# Side-chain substitutions in a nanobody designed against a UspA domain

The surface covered by this nanobody combines exposed hydrophobic side chains on helices with polar and charged residues in the neighbouring loops. It belongs to a UspA domain protein from Halorhodospira.

Target sequence: MSSIVVGMDGSTGAQRALNWAVNEAALRRCPVRAIYVIDRRYLDSDLGVLVAPAASELEAEARAILDRAVGAIGEVPEGVDLRKEVVHAERHGIVGTLLDQAGQDAELFVVGSRGHGGFAGLLLGSVSHQVLQHASCPVVVVPHGREG

Starting nanobody: QVQLQESGGGLVQAGGSLRLSCAASGGTFNILVMGWFRQAPGKEREFVAASFTYLPKTYYADSVRGRFTISRDNAKNTVYLEMNSLKPEDTAVYYCAALALVFGDDGSDTWKVFWGQGTQVTVSS

Folding the sequences together gives this model.
Amino acid sequence: MSSIVVGMDGSTGAQRALNWAVNEAALRRCPVRAIYVIDRRYLDSDLGVLVAPAASELEAEARAILDRAVGAIGEVPEGVDLRKEVVHAERHGIVGTLLDQAGQDAELFVVGSRGHGGFAGLLLGSVSHQVLQHASCPVVVVPHGREG
Amino acid sequence: QVQLQESGGGLVQAGGSLRLSCAASGGTFNILVMGWFRQAPGKEREFVAASFTYLPKTYYADSVRGRFTISRDNAKNTVYLEMNSLKPEDTAVYYCAALALVFGDDGSDTWKVFWGQGTQVTVSS
């Protein structure tokens, strides 16, 4: 069964995307996969290795982010199969890993919008923007709302 | 691309103080850590201090602990290094560094360290 895939990073944009995806899943009668990607590649840098947490701390933080996001959903429609998943990005990067999880067969890939344009006017490098450019399945962008 | 601009270097007598600043621009929302490295003539670049962008965690090399203080102003994307009790051994070019996530045209992403051009600190005896 095709699933709705949502990339989670702890942001309010990701939370809005998750809330939307849960309601849409009830209509489509498909599962929701809330996916957090752990990225350890920064440890290969002069600066990152100096500040690295233990591997167990990274997994605990990922789980906490997913738990908070699911807990913050208002009313969840009955029967919605909401799955929390932690995956590791080794050589694929964060976006590549999310795209691999969705593949060509996901029902939808749901993302928050970029942040609003108030900061610098252009948000290059946004994970959501990269998903929109490279996904092989339908993508839904959930807007942030007015000046929020 | 992240760009870093240092300021505040100069000549000071031993025992004196300087404050370095490093302002970041260009894609700054992807910066995880900012910090300082230094390089004296004929020596390898060495770590001085670092600060997380979103956590109150700081790190110092043993050689500067207790004398240097790193701080940040996230509204300005700026990190500061207060240098006190300066010694001739502190003479070096000080480089600002930032660790940031960078996206490629093909959807790839990678962590990269960006460097400033450096600011000279000279401590005379």

Residues are numbered sequentially along each chain, without an antibody numbering scheme. At the outset, the binder's framework, CDR1 and CDR2 help cover target Leu47, Leu50 and Val51, while CDR3 reaches from target Asp39, Arg41 and Tyr42 across Ile94 and Val95 to His134. Every structure, and every verdict on whether binding rises, falls or holds, comes from computation rather than measurement. Each trial modifies the baseline, the best design up to that point, which is initially the starting nanobody.

## 1. p.Phe29Val/p.Leu101Ile

The p.Phe29Val/p.Leu101Ile variant is predicted to bind about as well as the baseline. In CDR1, Phe29 packs against target Phe119, whereas the smaller valine only grazes target Leu123. In CDR3, Ile101 settles against target Ile94, which the leucine scarcely reaches. Either the aromatic contact matters little or the two changes offset each other. Neither is retained.

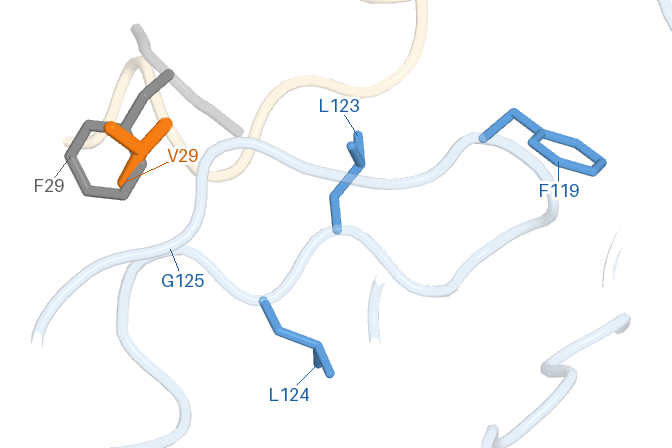
Binder p.Phe29Val near target Phe119 and Leu123, with the old side chain gray, the new one orange and target residues blue. The close-ups each come from a single predicted structure, whose polar contacts are dashed; the text follows the consensus of the predictions, so the two can differ.

## 2. p.Phe29Tyr/p.Asp106Ile

Consider p.Phe29Tyr/p.Asp106Ile, for which predicted affinity is essentially unchanged. Tyr29 lies against target Arg114 instead of Phe119, and Ile106 in CDR3 turns a marginal contact with target His134 into packing. The baseline stands, and this second neutral result suggests that position 29 need not pair with target Phe119.

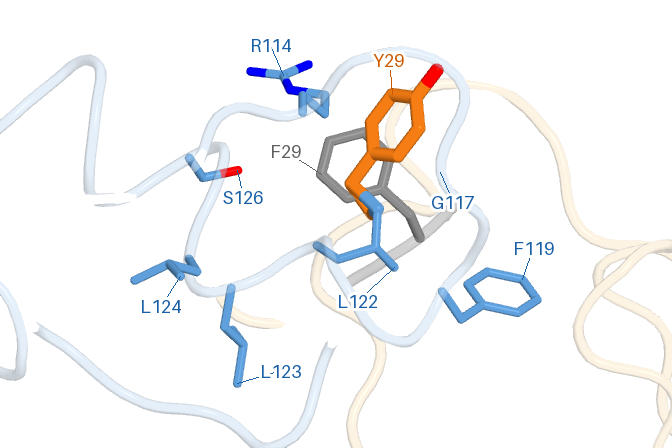
Binder p.Phe29Tyr beside target Arg114 and Phe119.

## 3. p.Leu99Lys/p.Phe103Asn/p.Asp106Leu/p.Asp109Glu

With p.Leu99Lys/p.Phe103Asn/p.Asp106Leu/p.Asp109Glu in place, predicted binding falls sharply. No reliable pose emerges, so only the former contacts of these CDR3 residues can guide interpretation. Leu99 packs on target Tyr42 and Leu47, and Phe103 on target Val95, Ser126, Val127 and Gln130; polar replacements probably suit neither site. Asp109 forms a salt bridge with target Arg41 and hydrogen bonds to the backbone of target Ile94 and Val95, a geometry that the longer glutamate may not reproduce. Asp106 is peripheral. The variant is discarded, with no single cause isolated.

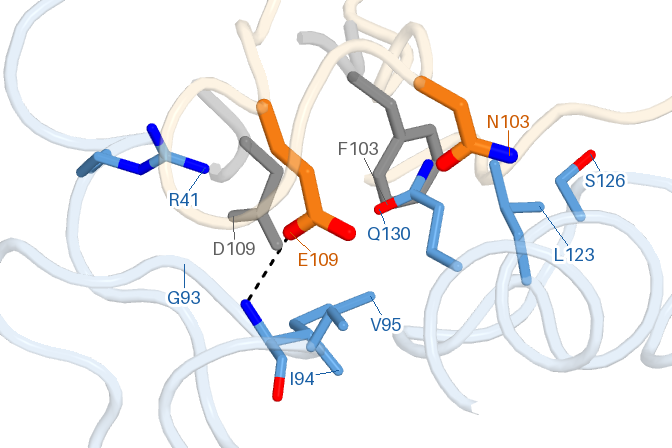
Binder p.Asp109Glu/p.Phe103Asn with target Arg41, Ile94, Val95 and Gln130.

## 4. p.Phe103Asn/p.Thr110Leu

The p.Phe103Asn/p.Thr110Leu variant is expected to bind more weakly than the baseline and is set aside. Its placement on the target is uncertain. Since Thr110 in CDR3 only brushes target Arg41, the likelier cause is the loss of the Phe103 ring, whose broad nonpolar face a small amide cannot replace.

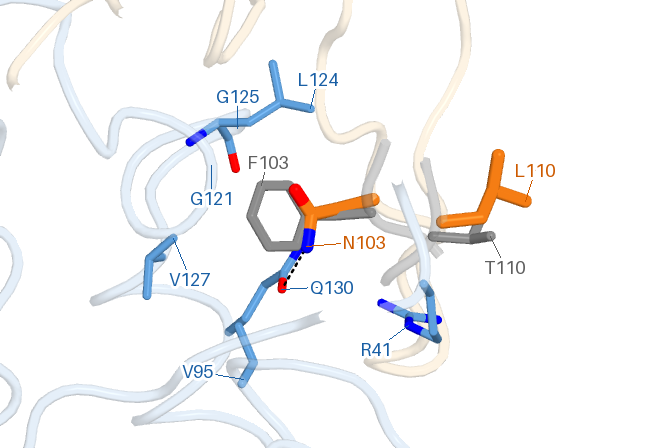
Binder p.Phe103Asn/p.Thr110Leu with target Arg41, Val95, Val127 and Gln130.

## 5. p.Tyr59Trp/p.Leu101Ser/p.Phe103Glu/p.Trp111Tyr

For p.Tyr59Trp/p.Leu101Ser/p.Phe103Glu/p.Trp111Tyr, computed affinity is lowered, and the complex cannot be modelled with confidence. Glutamate would bring a charge to the hydrophobic site of Phe103. Tyrosine may not match the way Trp111, also in CDR3, both hydrogen bonds to target Asp39 and packs on target Arg41 and Tyr42. The CDR2 contact of Tyr59 with target Val51 is at stake too, while Leu101 has little contact to lose. The baseline is kept.

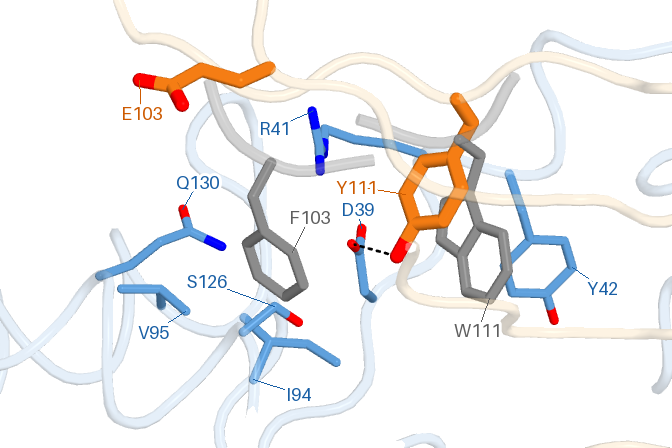
Binder p.Phe103Glu/p.Trp111Tyr with target Asp39, Arg41, Tyr42 and Val95.

## 6. p.Val33Thr/p.Phe103His

With p.Val33Thr/p.Phe103His, predicted binding drops, again without a dependable pose. Both substitutions roughly preserve shape while adding polarity: threonine brings a hydroxyl where CDR1 Val33 meets target Leu47 and Val51, and histidine offers a smaller, more polar ring at 103. Shape alone therefore seems insufficient at one or both sites, and neither change is kept.

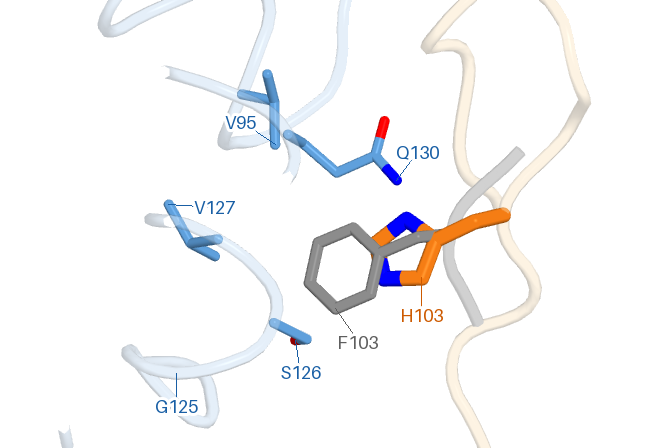
Binder p.Phe103His with target Val95, Ser126, Val127 and Gln130.

## 7. p.Tyr59Val/p.Leu99Ser/p.Phe103Gln/p.Thr110Asp

The p.Tyr59Val/p.Leu99Ser/p.Phe103Gln/p.Thr110Asp variant is predicted to bind less well than the baseline, which stays in place. Its pose is unresolved, but it withdraws nonpolar surface from the residues facing target Val51, Leu47 and Val95 at once. Any attraction between Asp110 and target Arg41 evidently fails to compensate.

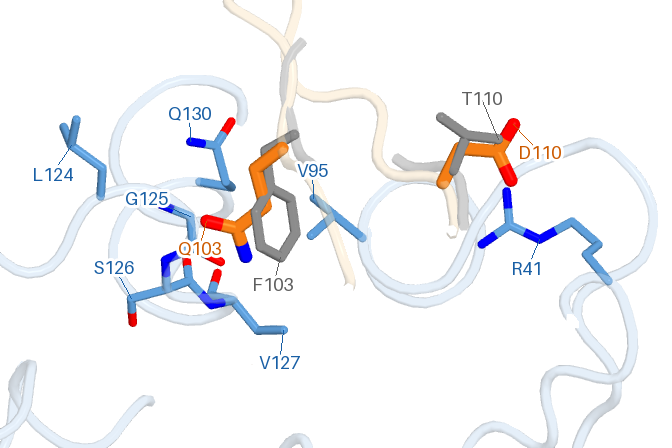
Binder p.Phe103Gln/p.Thr110Asp, overlaid on the baseline pose, with target Arg41, Val95 and Gln130.

## 8. p.Gly107Ala/p.Trp111Ala

Consider p.Gly107Ala/p.Trp111Ala: predicted affinity declines, and no convincing pose is found. Alanine at 111 can supply neither the indole's hydrogen bond to target Asp39 nor its broad packing. Gly107 makes a backbone hydrogen bond with target His134, and even a methyl group could restrict this part of CDR3. Both original residues remain.

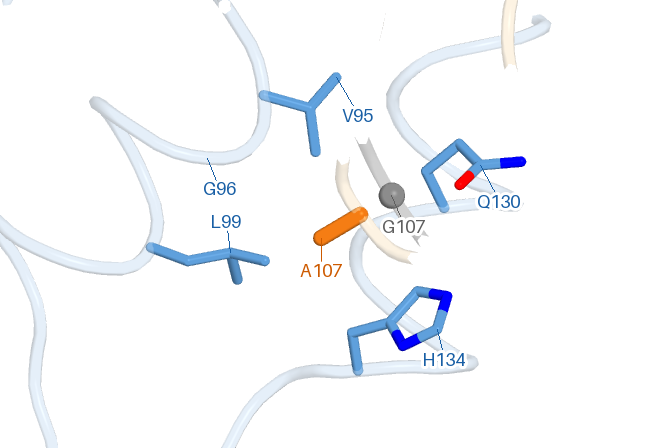
Binder p.Gly107Ala with target Gly96, Gln130 and His134.

## 9. p.Leu32Ala/p.Leu99Phe

With p.Leu32Ala/p.Leu99Phe in place, computed binding falls and the pair is rejected. Leu32 in CDR1 has only a glancing contact with target Tyr42, whereas Leu99 fits against target Tyr42 and Leu47. Phenylalanine preserves hydrophobicity but may be the wrong shape there, although the lack of a trustworthy pose leaves this open.

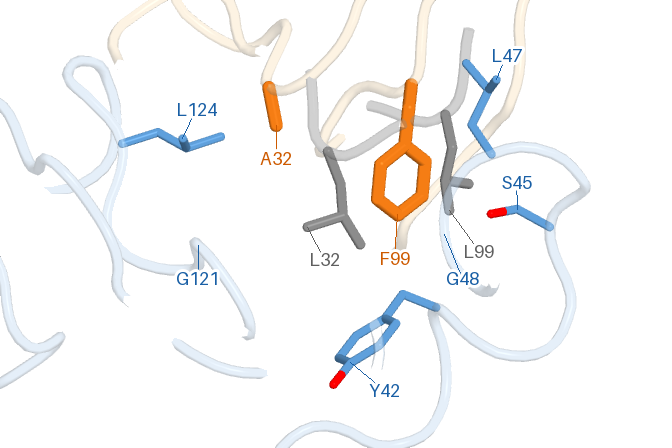
Binder p.Leu99Phe/p.Leu32Ala with target Tyr42, Ser45 and Leu47.

## 10. p.Phe29Asp/p.Val113Asp

The p.Phe29Asp/p.Val113Asp variant is predicted to bind more strongly and becomes the baseline. Val113 in CDR3 hardly reaches target Ser45 and Leu47, but aspartate hydrogen bonds to target Ser45 and the backbone of target Asp46. These bonds plausibly outweigh the nearby like charge of that Asp46. Asp29 gives up target Phe119 for faint contacts with His116 and Leu124, so position 113 offers the clearer, though unseparated, explanation.

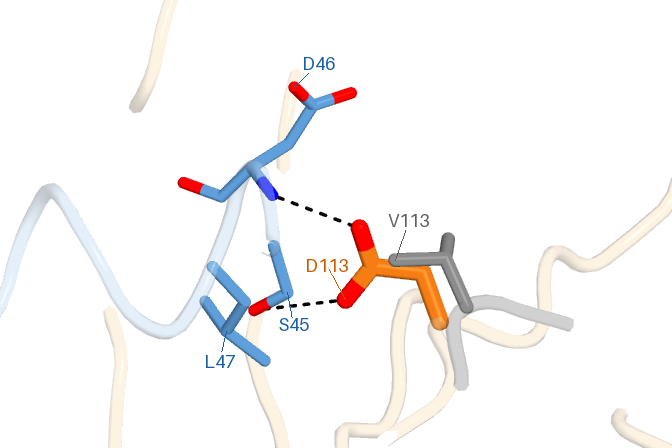
Binder p.Val113Asp with target Ser45, Asp46 and Leu47.

## 11. p.Leu101Val/p.Trp111Asp

For p.Leu101Val/p.Trp111Asp, modelled affinity is lower than that of the baseline. Asp111 gains a salt bridge with target Arg41 and a hydrogen bond to the backbone of target Tyr42. However, it loses the indole's packing on that tyrosine and replaces a hydrogen bond to target Asp39 with a like charge. Val101 also surrenders the packing that Leu101 now makes on target Leu124. The new polar contacts apparently do not repay these losses, and the variant is dropped.

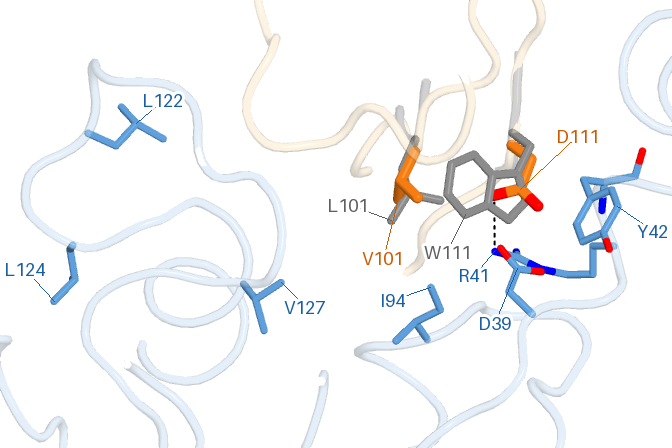
Binder p.Trp111Asp/p.Leu101Val with target Asp39, Arg41, Tyr42 and Leu124.

## 12. p.Leu32His/p.Leu55Tyr/p.Gly104Arg/p.Ser108Arg

With p.Leu32His/p.Leu55Tyr/p.Gly104Arg/p.Ser108Arg, predicted binding rises, and all four substitutions are carried forward. In CDR3, Arg108 adds packing on target His92 and Arg104 skims target Gln130. His32 trades light contacts around target Ala120 for one with Tyr42, while CDR2 position 55 leaves target Phe119.

The unchanged residues may be more informative. Asp109 loses its salt bridge with target Arg41 but gains packing on target Val95 and a hydrogen bond to the backbone of Gly96, and Trp111 reaches target Ile94. Closer seating of CDR3 on this helix could account for the gain.

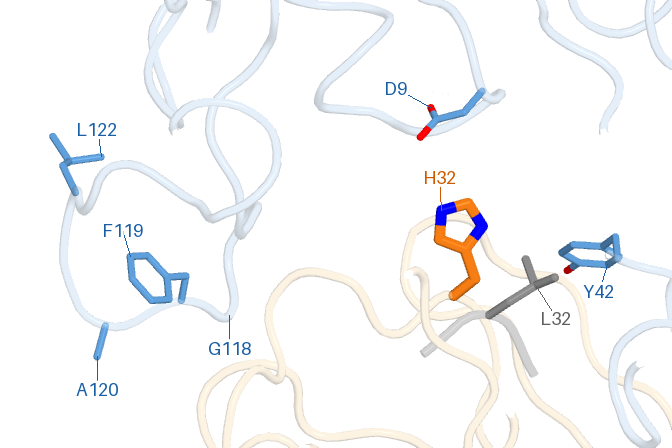
Binder p.Leu32His with target Tyr42, Gly118, Ala120 and Leu122.

## 13. p.Gly107Ser/p.Arg108Gly

The p.Gly107Ser/p.Arg108Gly variant is expected to bind more weakly and is not adopted. Ser107 packs on target His134, but Gly108 loses most of the contact with target His92, and the pose shifts. Asp109 recovers its salt bridge while losing its new contacts with target Val95 and Gly96, and framework Trp115 leaves target Asp46. This reversal suggests that seating on the helix counts for more than the salt bridge.

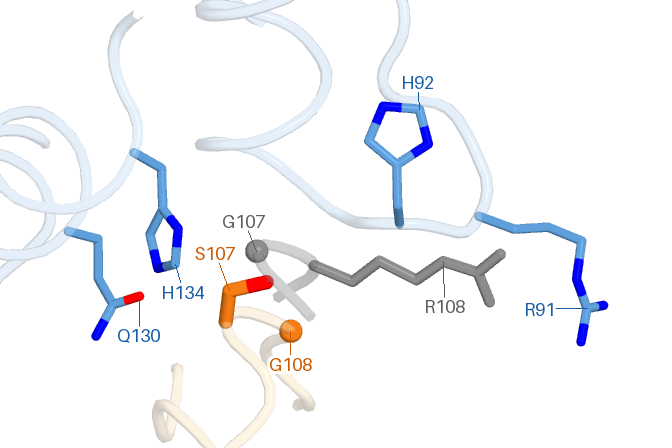
Binder p.Gly107Ser/p.Arg108Gly with target His92, Gln130 and His134.

## 14. p.Tyr54Asp/p.Arg104Lys

Consider p.Tyr54Asp/p.Arg104Lys, which raises predicted affinity and becomes the baseline. Lys104 makes a backbone hydrogen bond with target Gln130, which the arginine only skims, perhaps reflecting better loop placement. In CDR2, Asp54 forfeits the tyrosine's packing on target His116 and finds no stable partner. The contacts explain this result only in part.

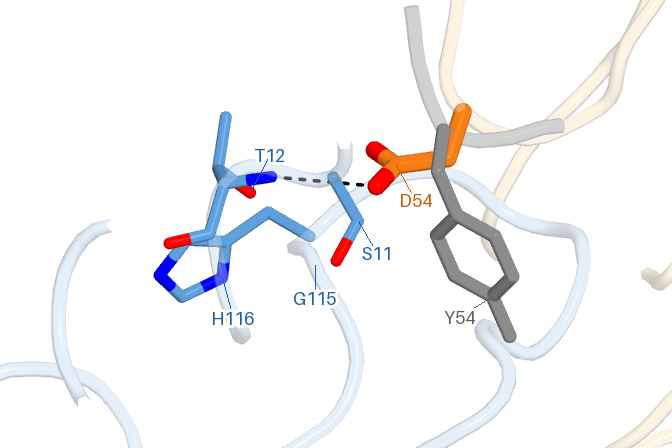
Binder p.Tyr54Asp with target Ser11, Thr12 and His116.

## 15. p.Asp54Leu/p.Tyr59Phe

With p.Asp54Leu/p.Tyr59Phe in place, predicted binding falls steeply, and the baseline is retained. Phe59 still packs on target Val51 but lacks the hydroxyl with which Tyr59 now bonds to that residue's backbone. Leu54 merely grazes target Asp9. The pose shifts, separating binder His32 from target Tyr42 and binder Phe37 from target Asp46, although Asp109 regains its salt bridge and Trp111 bonds to target Asp39. The hydroxyl may help fix the binder's orientation, but the leucine could also be responsible.

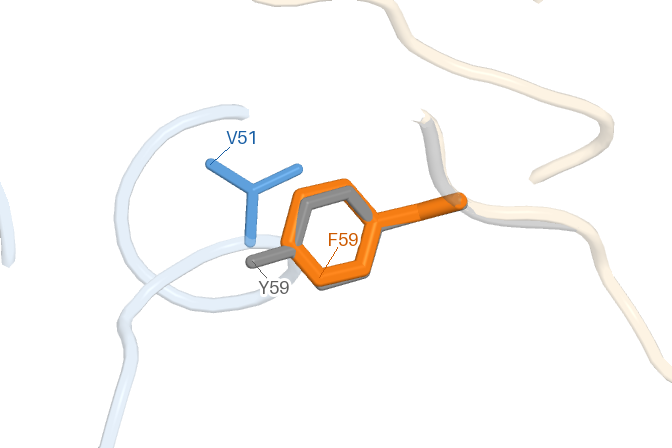
Binder p.Tyr59Phe beside target Val51, with the old binder overlaid on the new pose.

## 16. p.Phe52Pro/p.Tyr55Gly

The p.Phe52Pro/p.Tyr55Gly variant is expected to bind more strongly than the baseline and replaces it. Pro52 maintains the packing on target Val51, and neither residue at 55 has a lasting contact. The new interactions arise in CDR1, where Asp29 packs on target Gly125 and hydrogen bonds to Ser126, including its backbone. A less bulky, reshaped CDR2 may allow the adjacent loop to settle.

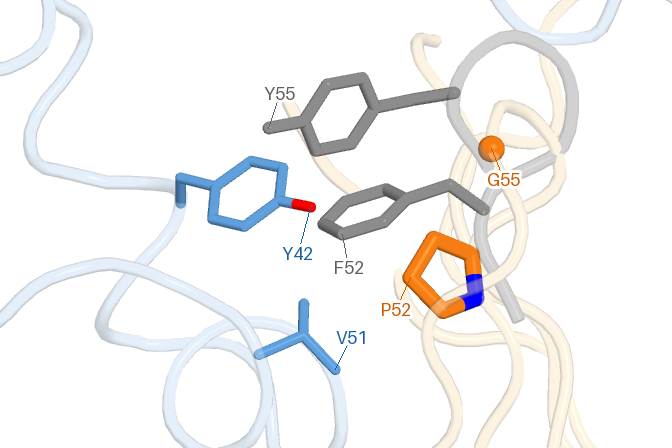
Binder p.Phe52Pro/p.Tyr55Gly with target Tyr42 and Val51.

## The resulting design and the target's preferences

The best design overall is that of trial 16, with a confidently modelled interface and far stronger predicted binding than the starting nanobody. It carries p.Phe29Asp/p.Leu32His/p.Phe52Pro/p.Tyr54Asp/p.Leu55Gly/p.Gly104Lys/p.Ser108Arg/p.Val113Asp.

Final sequence: QVQLQESGGGLVQAGGSLRLSCAASGGTDNIHVMGWFRQAPGKEREFVAASPTDGPKTYYADSVRGRFTISRDNAKNTVYLEMNSLKPEDTAVYYCAALALVFKDDGRDTWKDFWGQGTQVTVSS

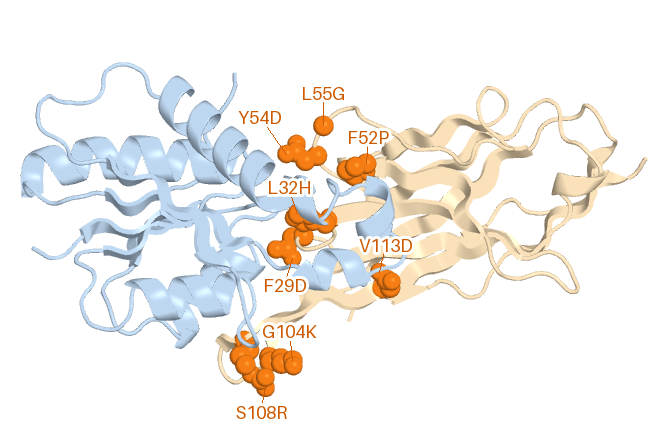
The final complex, with the target pale blue, the binder pale orange and side chains that differ from the start as orange spheres.

Because substitutions always came in groups, preferences at single positions remain inferences. The predictions favor nonpolar cover for target Leu47, Leu50 and Val51, supplied by binder Val33, Phe37, Phe47, Pro52 and Leu99, with a tyrosine at 59 that also bonds to the backbone. They favor phenylalanine at binder position 103, against target Val95 and Val127, and tryptophan at 111, between target Asp39, Tyr42 and Ile94.

Around these anchors, the models favor short hydrogen-bond acceptors: binder Asp109 at the backbone of target Ile94 to Gly96, Asp113 at target Ser45 and Asp46, and Asp29 at target Ser126. Glycine at binder position 107 and an arginine at 108 against target His92 accompany the preferred seating of CDR3, while packing on target Phe119 appears dispensable.

The predictions argue against polar residues at binder position 103, against replacing Leu99, Trp111 or Tyr59, and against pursuing a salt bridge with target Arg41 at the expense of packing and backbone hydrogen bonds.